Target, the ribosomal silencing factor RsfS from Helcobacillus massiliensis: MSIPQESIDMARVAGQAATDRLAENVIALDVSEQLAITDIFVIASADSERQVSAVCNGIEQDMHKAGYKLKRREGESDARWILMDFTDIVVHVQHAEDREFYALDRLWRDAPVIDLQLDDGRPAHH

Starting binder: SRRVRVIAEGFVALALILARRIRERSGPGEADEHIEQAKRLLDRLVEAQELTPEERAYMRQLRERAKDALDARMPPEEFRERFRDVLQ

Structure prediction before any mutation:
Amino acid sequence: MSIPQESIDMARVAGQAATDRLAENVIALDVSEQLAITDIFVIASADSERQVSAVCNGIEQDMHKAGYKLKRREGESDARWILMDFTDIVVHVQHAEDREFYALDRLWRDAPVIDLQLDDGRPAHH
Amino acid sequence: SRRVRVIAEGFVALALILARRIRERSGPGEADEHIEQAKRLLDRLVEAQELTPEERAYMRQLRERAKDALDARMPPEEFRERFRDVLQ
Repeated sequence: MSIPQESIDMARVAGQAATDRLAENVIALDVSEQLAITDIFVIASADSERQVSAVCNGIEQDMHKAGYKLKRREGESDARWILMDFTDIVVHVQHAEDREFYALDRLWRDAPVIDLQLDDGRPAHH
Repeated sequence: SRRVRVIAEGFVALALILARRIRERSGPGEADEHIEQAKRLLDRLVEAQELTPEERAYMRQLRERAKDALDARMPPEEFRERFRDVLQ
């Protein structure tokens, strides 16, 4: 079963929002084979709890502008792993430090990667 | 420790999101399969972590609590209350 284009569009907005706020290692994984109720995990990291929160705020803002409503945010206590429920996708923003982030990536190592088409701000010139 | 607390909070938060989605999106007769998928994910998440033996025992116990909540189709508000020790 292929995931809907709207889920891909959502993941692209979330991924670009994270990238615009200088999140690291932004990826999107098609998890629909393992979880029938969830299409995509978008995963990003940042170097501090403050930056984790700022990335999440930016994602919510840009998703809202695109017409995608945040259902819930979870994990706010330490702001080291925040989960944002956008209905068909879940966005994970984690502190860059250590293995919790990479363990999540490892779980879906074999899952199809969604091409996020990110504009990383690289200069158009040399 | 703080590392285990962060892992535990994220783990329970994910389980809660899945529990909510199962209740909201499962059609008639589909919930059992969706619960089993969620339980398999929770198994893999705990086993993928590099933890001390004590941390692993804690996370395995938390996993079983989360599985029981999924099997019971626990409403999200009750789920959050039952795990307030983790979700603070």

All structures and binding effects described here are computed, and none has been measured.

## Variant 1: positions 7 and 9

If you change the binder's Ile7 to Ala and Glu9 to Gln, predicted binding goes up. Both sit on helix 1. Ile7 only grazes the target's Trp81, whereas Ala7 settles against its Tyr102. Glu9 hydrogen-bonds to the target's Ser77 but puts a negative charge beside Asp78, and Gln9 gives up both the bonds and the repulsion. Better fit or charge relief could explain the gain. Both substitutions enter the working design.

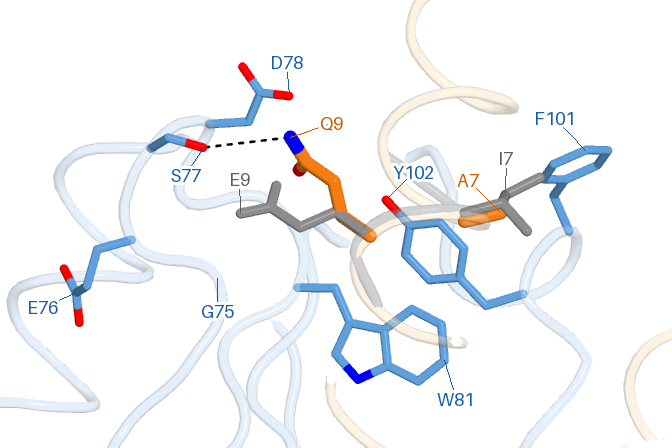
Glu9 to Gln and Ile7 to Ala near the target's Ser77, Asp78, Trp81 and Tyr102, with old side chains gray, new ones orange and target residues blue. In every panel, a dashed line is a polar contact in that particular model; only those that persist from model to model count as bonds in the text.

## Variant 2: positions 10 and 37

With Gly10 to Phe and Gln37 to Leu, the modelled interaction is much weaker than in the working design. Gly10, on helix 1, leaves a space that Phe fills against the target's Trp81, Leu83, His92, Tyr102 and Leu104. The binder's Ala7 loses Tyr102, however, so the ring may be wedging the helix away. On helix 2, Leu37 cannot make the hydrogen bond from Gln37 to the target's Ala36 backbone. Either could be costly, and neither is kept.

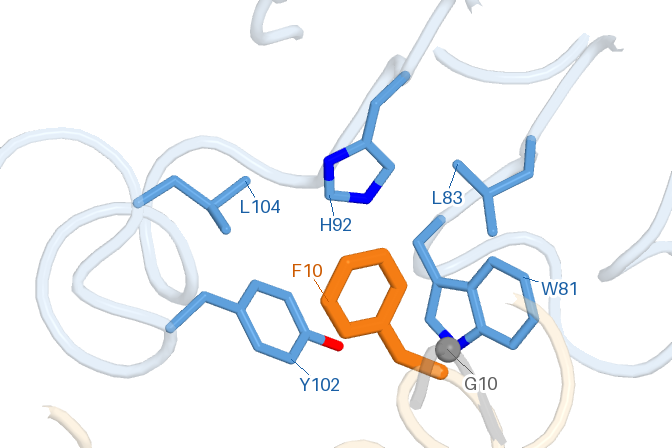
Gly10 to Phe among the target's Trp81, Leu83, His92, Tyr102 and Leu104.

## Variant 3: positions 45 and 50

The bottom line on Leu45 to Ala with Glu50 to Lys is poorer predicted binding. Leu45, on helix 2, lies against the target's Leu104 and Leu107, while Ala scarcely reaches Leu107. Lys50, in the following loop, makes only glancing contact with the target's Phe101 and Arg106. Lost hydrophobic packing is the likelier cause, and the pair is dropped.

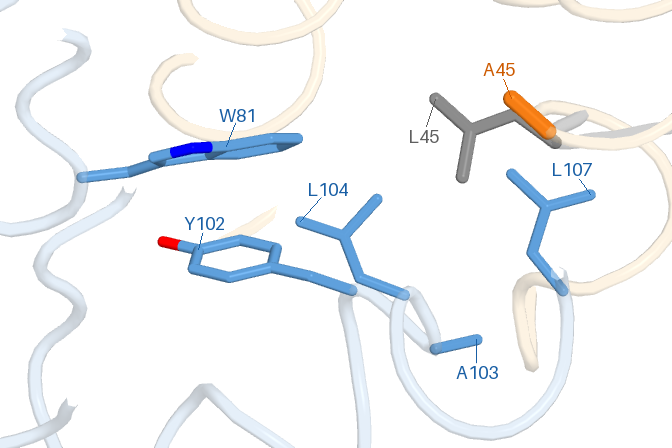
Leu45 to Ala beside the target's Leu104 and Leu107.

## Variant 4: positions 2 and 21

Arg2 to Met with Arg21 to Gln yields a binder expected to grip more firmly than the working design. On helix 1, Met2 keeps the packing against the target's Arg80 without opposing its charge. Arg21 has a salt bridge to the target's Asp85 and several backbone hydrogen bonds. The shorter Gln21 makes fewer bonds, but still reaches Asp85 and the Thr87 backbone and rests on Ile37. Relief of repulsion at position 2 is a plausible, though unisolated, cause. Both substitutions are carried forward.

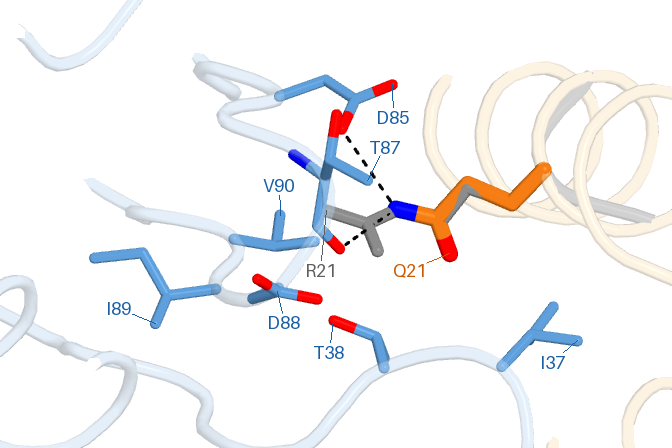
Arg21 to Gln near the target's Ile37, Asp85 and Thr87.

## Variant 5: positions 22 and 50

Ile22 to Leu with Glu50 to Arg amounts to a predicted setback. At position 22 on helix 1, either side chain meets the target's Ile37, though perhaps not equally snugly. Arg50 brings a positive charge close to the target's Arg106, so repulsion may contribute, as it might have with Lys50. The working design stands.

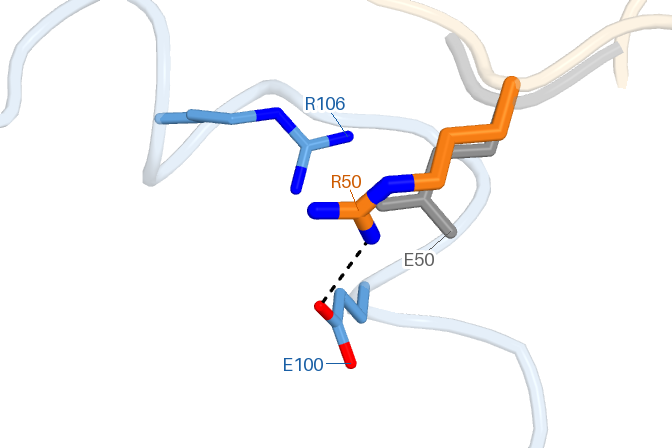
Glu50 to Arg near the target's Glu100 and Arg106.

## Variant 6: positions 13 and 50

For Ala13 to Leu with Glu50 to Thr, computed target engagement is comparable to the working design's. Leu13, on helix 1, meets the same target residues as Ala, Glu74 and Leu83, so its bulk finds no new partner. The uncharged Thr50 just brushes the target's Phe101, suggesting that the loop can do without its acid. Neither is adopted.

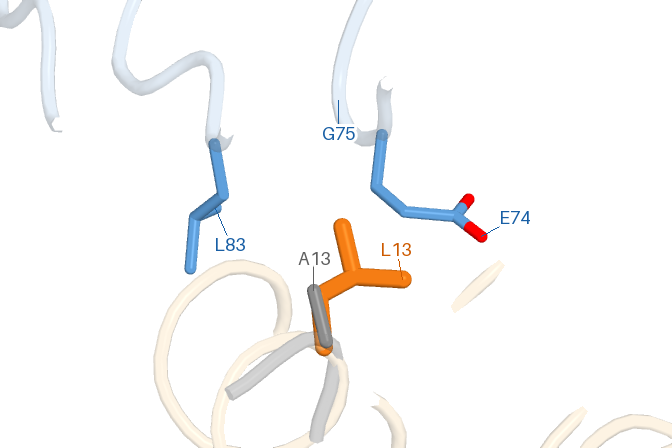
Ala13 to Leu against the target's Glu74 and Leu83.

## Variant 7: positions 3 and 44

Change Arg3 to Ile and Arg44 to Tyr, and predicted binding stays put. Ile3, on helix 1, loses the salt bridge to the target's Asp98 but lies against that residue and Phe101. Tyr44, on helix 2, contacts the target's Leu107 as Arg does. Packing may matter more than charge at these sites. The working design keeps both arginines.

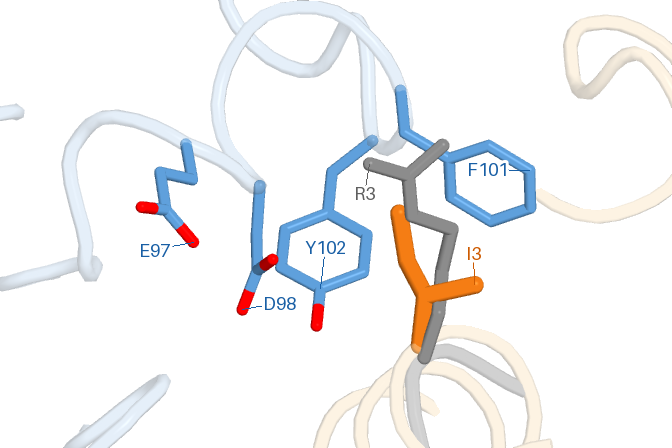
Arg3 to Ile near the target's Asp98 and Phe101.

## Variant 8: positions 14 and 22

In the variant with Leu14 to Ala and Ile22 to Leu, the modelled interaction is far weaker. Leu14, midway along helix 1, rests on Leu83 in a target strand, which Ala hardly reaches. Leu22 still meets the target's Ile37. Since Leu22 also appears in the milder loss of variant 5, a cavity at position 14 probably adds much of the damage. Both are discarded.

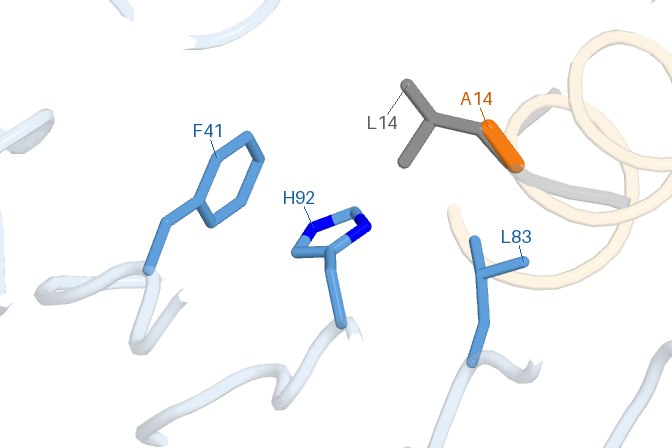
Leu14 to Ala facing the target's Phe41, Leu83 and His92.

## Variant 9: positions 26 and 44

Ser26 to Tyr with Arg44 to Tyr comes down to poorer predicted binding. In the loop after helix 1, Tyr26 turns a faint contact with the target's Ile37 into real packing, while Tyr44 stays on its Leu107. Tyr44 was tolerated in variant 7, so suspicion falls on the ring at 26, which may disturb the turn. Neither is retained.

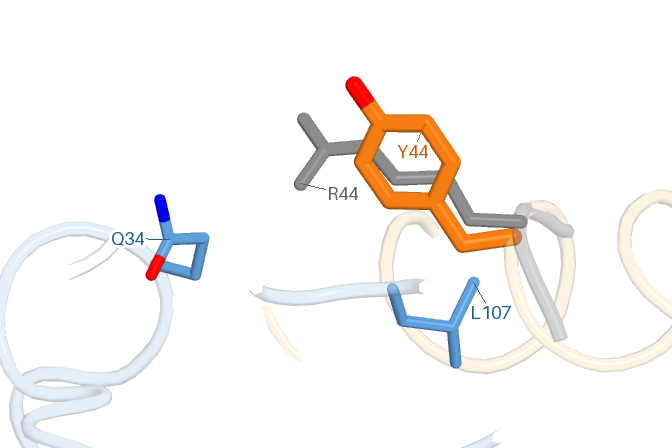
Arg44 to Tyr with the target's Gln34 and Leu107.

## Variant 10: positions 3 and 49

Arg3 to Met with Gln49 to Val gives a binder expected to hold just as firmly as the working design. Met3 forfeits the salt bridge to the target's Asp98 but keeps Phe101. In the loop after helix 2, Val49 trades a hydrogen bond to the target's Tyr102 backbone for packing on Phe101. Both polar links appear replaceable, but the working design is unchanged.

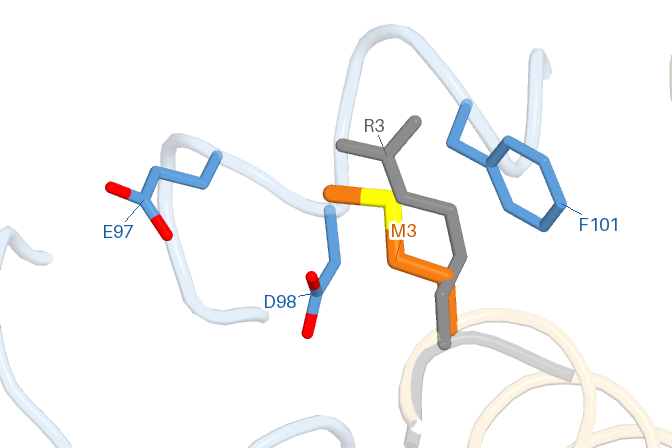
Arg3 to Met beside the target's Asp98 and Phe101.

## Variant 11: positions 14 and 16

In summary, Leu14 to Val with Leu16 to Val is a predicted step back. Val14 still reaches the target's Leu83, while position 16 only skims its Glu74 with either side chain. Valine is shorter and less suited to helices, so two of them may loosen the fit or unsettle helix 1. Both leucines stay.

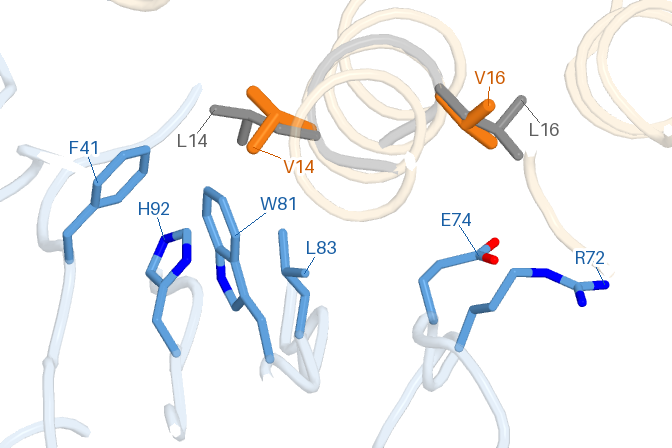
Leu14 to Val and Leu16 to Val near the target's Arg72, Glu74 and Leu83.

## Variant 12: positions 11 and 45

Phe11 to Arg with Leu45 to Met leaves computed engagement about level. On helix 1, Arg11 lies against the target's Trp81, which Phe only grazes. Met45 keeps the target's Leu107 but loses Leu104. A long hydrophobic side chain may be adequate at 45, unless Arg11 is offsetting a loss. Neither goes forward.

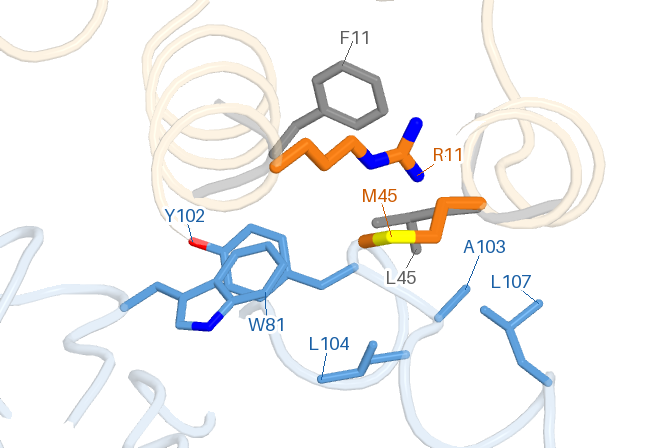
Leu45 to Met and Phe11 to Arg near the target's Trp81, Leu104 and Leu107.

## Variant 13: positions 45 and 49

If you change Leu45 to Val and Gln49 to Arg, predicted binding goes down. Val45 retains only Leu107 of the two target leucines, and Arg49 gives up the bond to the target's Tyr102 backbone without finding a lasting partner. Variant 12 loses those same contacts harmlessly, so valine's smaller, branched shape or the added charge may matter more. The pair is set aside.

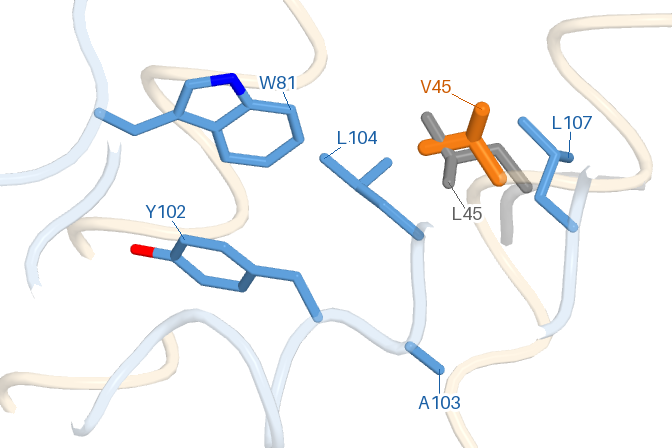
Leu45 to Val beside the target's Leu104 and Leu107.

## Variant 14: positions 2 and 76

With Met2 to Lys and Pro76 to Leu, the modelled interaction is about as strong as in the working design. Lys2 restores a positive charge beside the target's Arg80 but also forms a salt bridge to its Glu49, and the two may cancel. On helix 4, Pro76 has no consistent contact, and Leu merely brushes the target's Arg72. Neither is taken up.

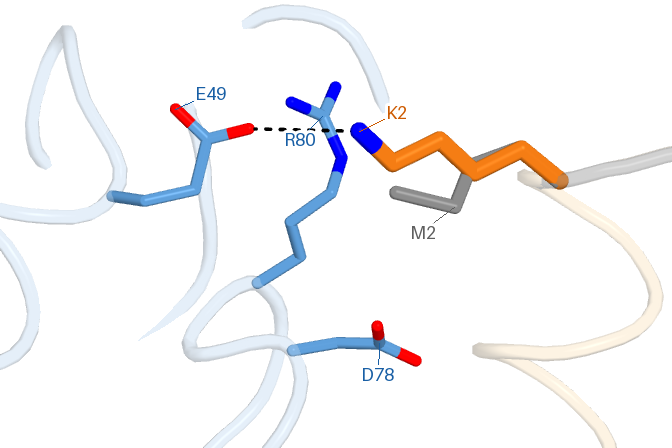
Met2 to Lys near the target's Glu49 and Arg80.

## Variant 15: positions 16 and 22

The bottom line on Leu16 to Lys with Ile22 to Val is weaker predicted binding. Lys16 gains a salt bridge to the target's Glu74 but sits near its Arg72, and the binder's own Arg80 loses its bridge to Glu74. Val22 largely lets go of the target's Ile37. One salt bridge thus seems only to replace another while packing is lost. Both are dropped.

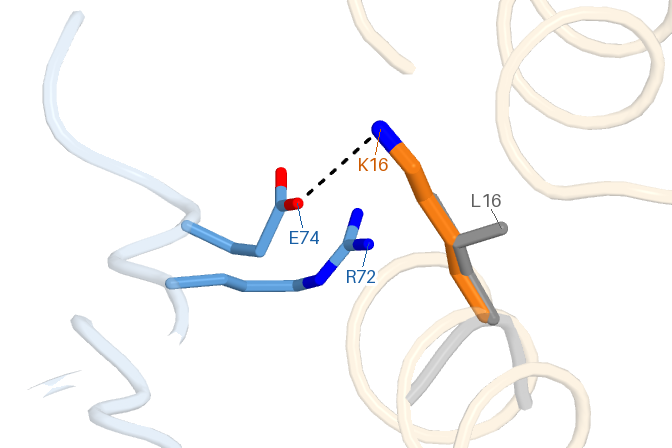
Leu16 to Lys near the target's Arg72 and Glu74.

## Variant 16: positions 26 and 45

Ser26 to Trp with Leu45 to Val yields a binder expected to grip far less firmly. Trp26 lies on the target's Ala36 and Ile37, but the neighboring binder residue Arg25 loses its hold on the target's Thr87 and Asp88. Val45 again misses the target's Leu104. The costs of a bulky turn and an undersized residue at 45 may be adding up. Neither is kept.

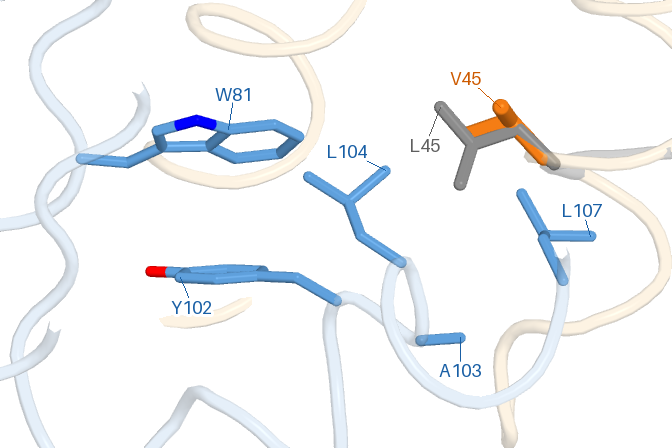
Leu45 to Val with the target's Trp81, Leu104 and Leu107.

## Variant 17: positions 38 and 49

Ala38 to Leu with Gln49 to Ala is, by prediction, a neutral change. Position 38, on helix 2, only skims the target's Leu35 with either side chain. Ala49 drops the bond to the target's Tyr102 backbone and lightly touches Phe101 and Ala103, again suggesting that this bond is dispensable. The working design stands.

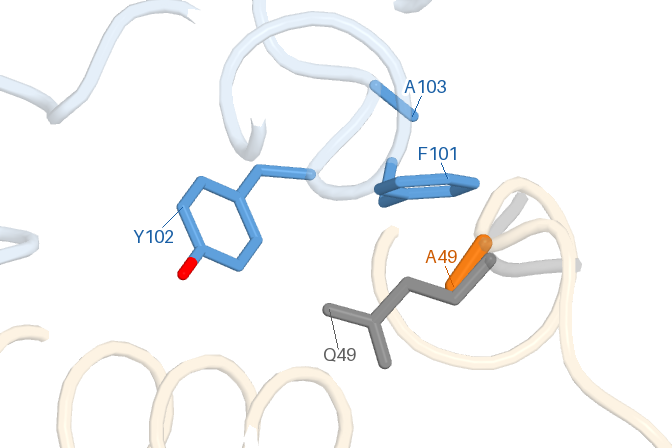
Gln49 to Ala near the target's Phe101, Tyr102 and Ala103.

## Variant 18: positions 37 and 45

For Gln37 to Leu with Leu45 to Lys, computed engagement is sharply reduced. Leu37 loses the bond to the target's Ala36 backbone and most of the nearby packing. Lys45 reaches the target's Trp81, Leu104 and Leu107 and bonds to the Tyr102 backbone, but places a charge in a greasy patch, probably at a desolvation cost. Both variants containing Leu37 fare much worse, though neither isolates it. This pair is discarded.

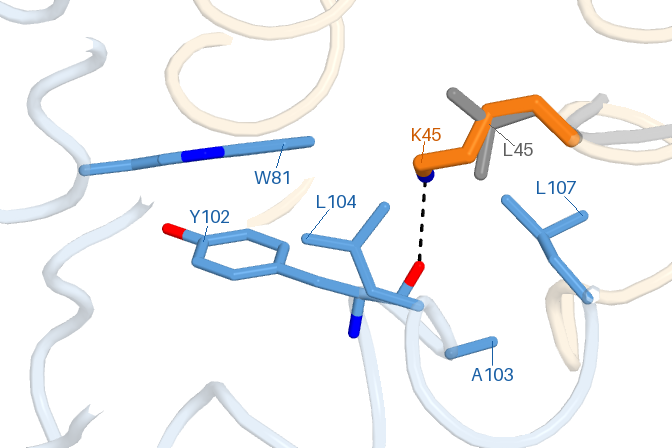
Leu45 to Lys among the target's Trp81, Tyr102, Leu104 and Leu107.

## The final design

The best design overall is variant 4, which combines Arg2 to Met, Ile7 to Ala, Glu9 to Gln and Arg21 to Gln. It is predicted to bind far better than the starting binder, with a confidently modelled interface.

Final binder: SMRVRVAAQGFVALALILARQIRERSGPGEADEHIEQAKRLLDRLVEAQELTPEERAYMRQLRERAKDALDARMPPEEFRERFRDVLQ

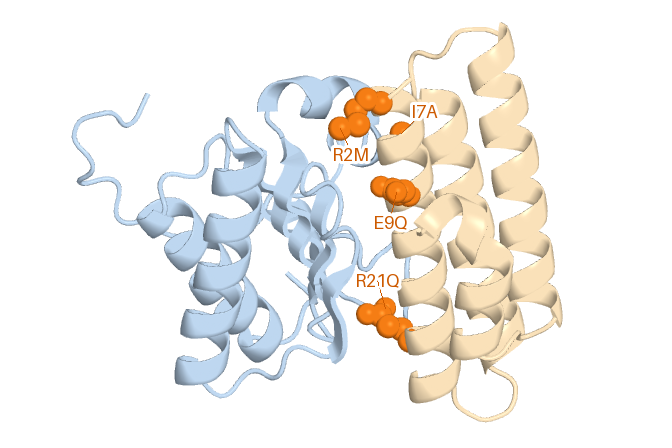
The whole final complex, with the target pale blue, the binder pale orange and side chains that differ from the start as orange spheres.

## What this target wants

The predictions favor a hydrophobic center of well-fitted side chains, although paired substitutions make each assignment an inference. Binder Leu14 covers the target's Leu83, Ile22 meets its Ile37, and Leu45 covers its Leu104 and Leu107, with Met a tolerable alternative at 45. Binder Ile17 and Leu41 add packing but are untested. The small Ala7 and Gly10 suit the surface around the target's Trp81 and Tyr102.

Around this center, the models favor binder Gln21 bonding to the target's Asp85 and Thr87, Arg25 paired with its Asp88, and Gln37 bonding to its Ala36 backbone. Uncharged binder residues at 2 and 9 suit the target's Arg80 and Asp78. Binder positions 3, 13, 38, 44 and 49 show some latitude.

The predictions argue against shrinking the binder's residues at 14, 22 or 45, Leu at 22 or 37, rings at 10 or 26, a charge at 45, and a positive residue at 50 near the target's Arg106. Extra contacts alone are a poor guide, since several variants that add them are among the weakest predicted binders.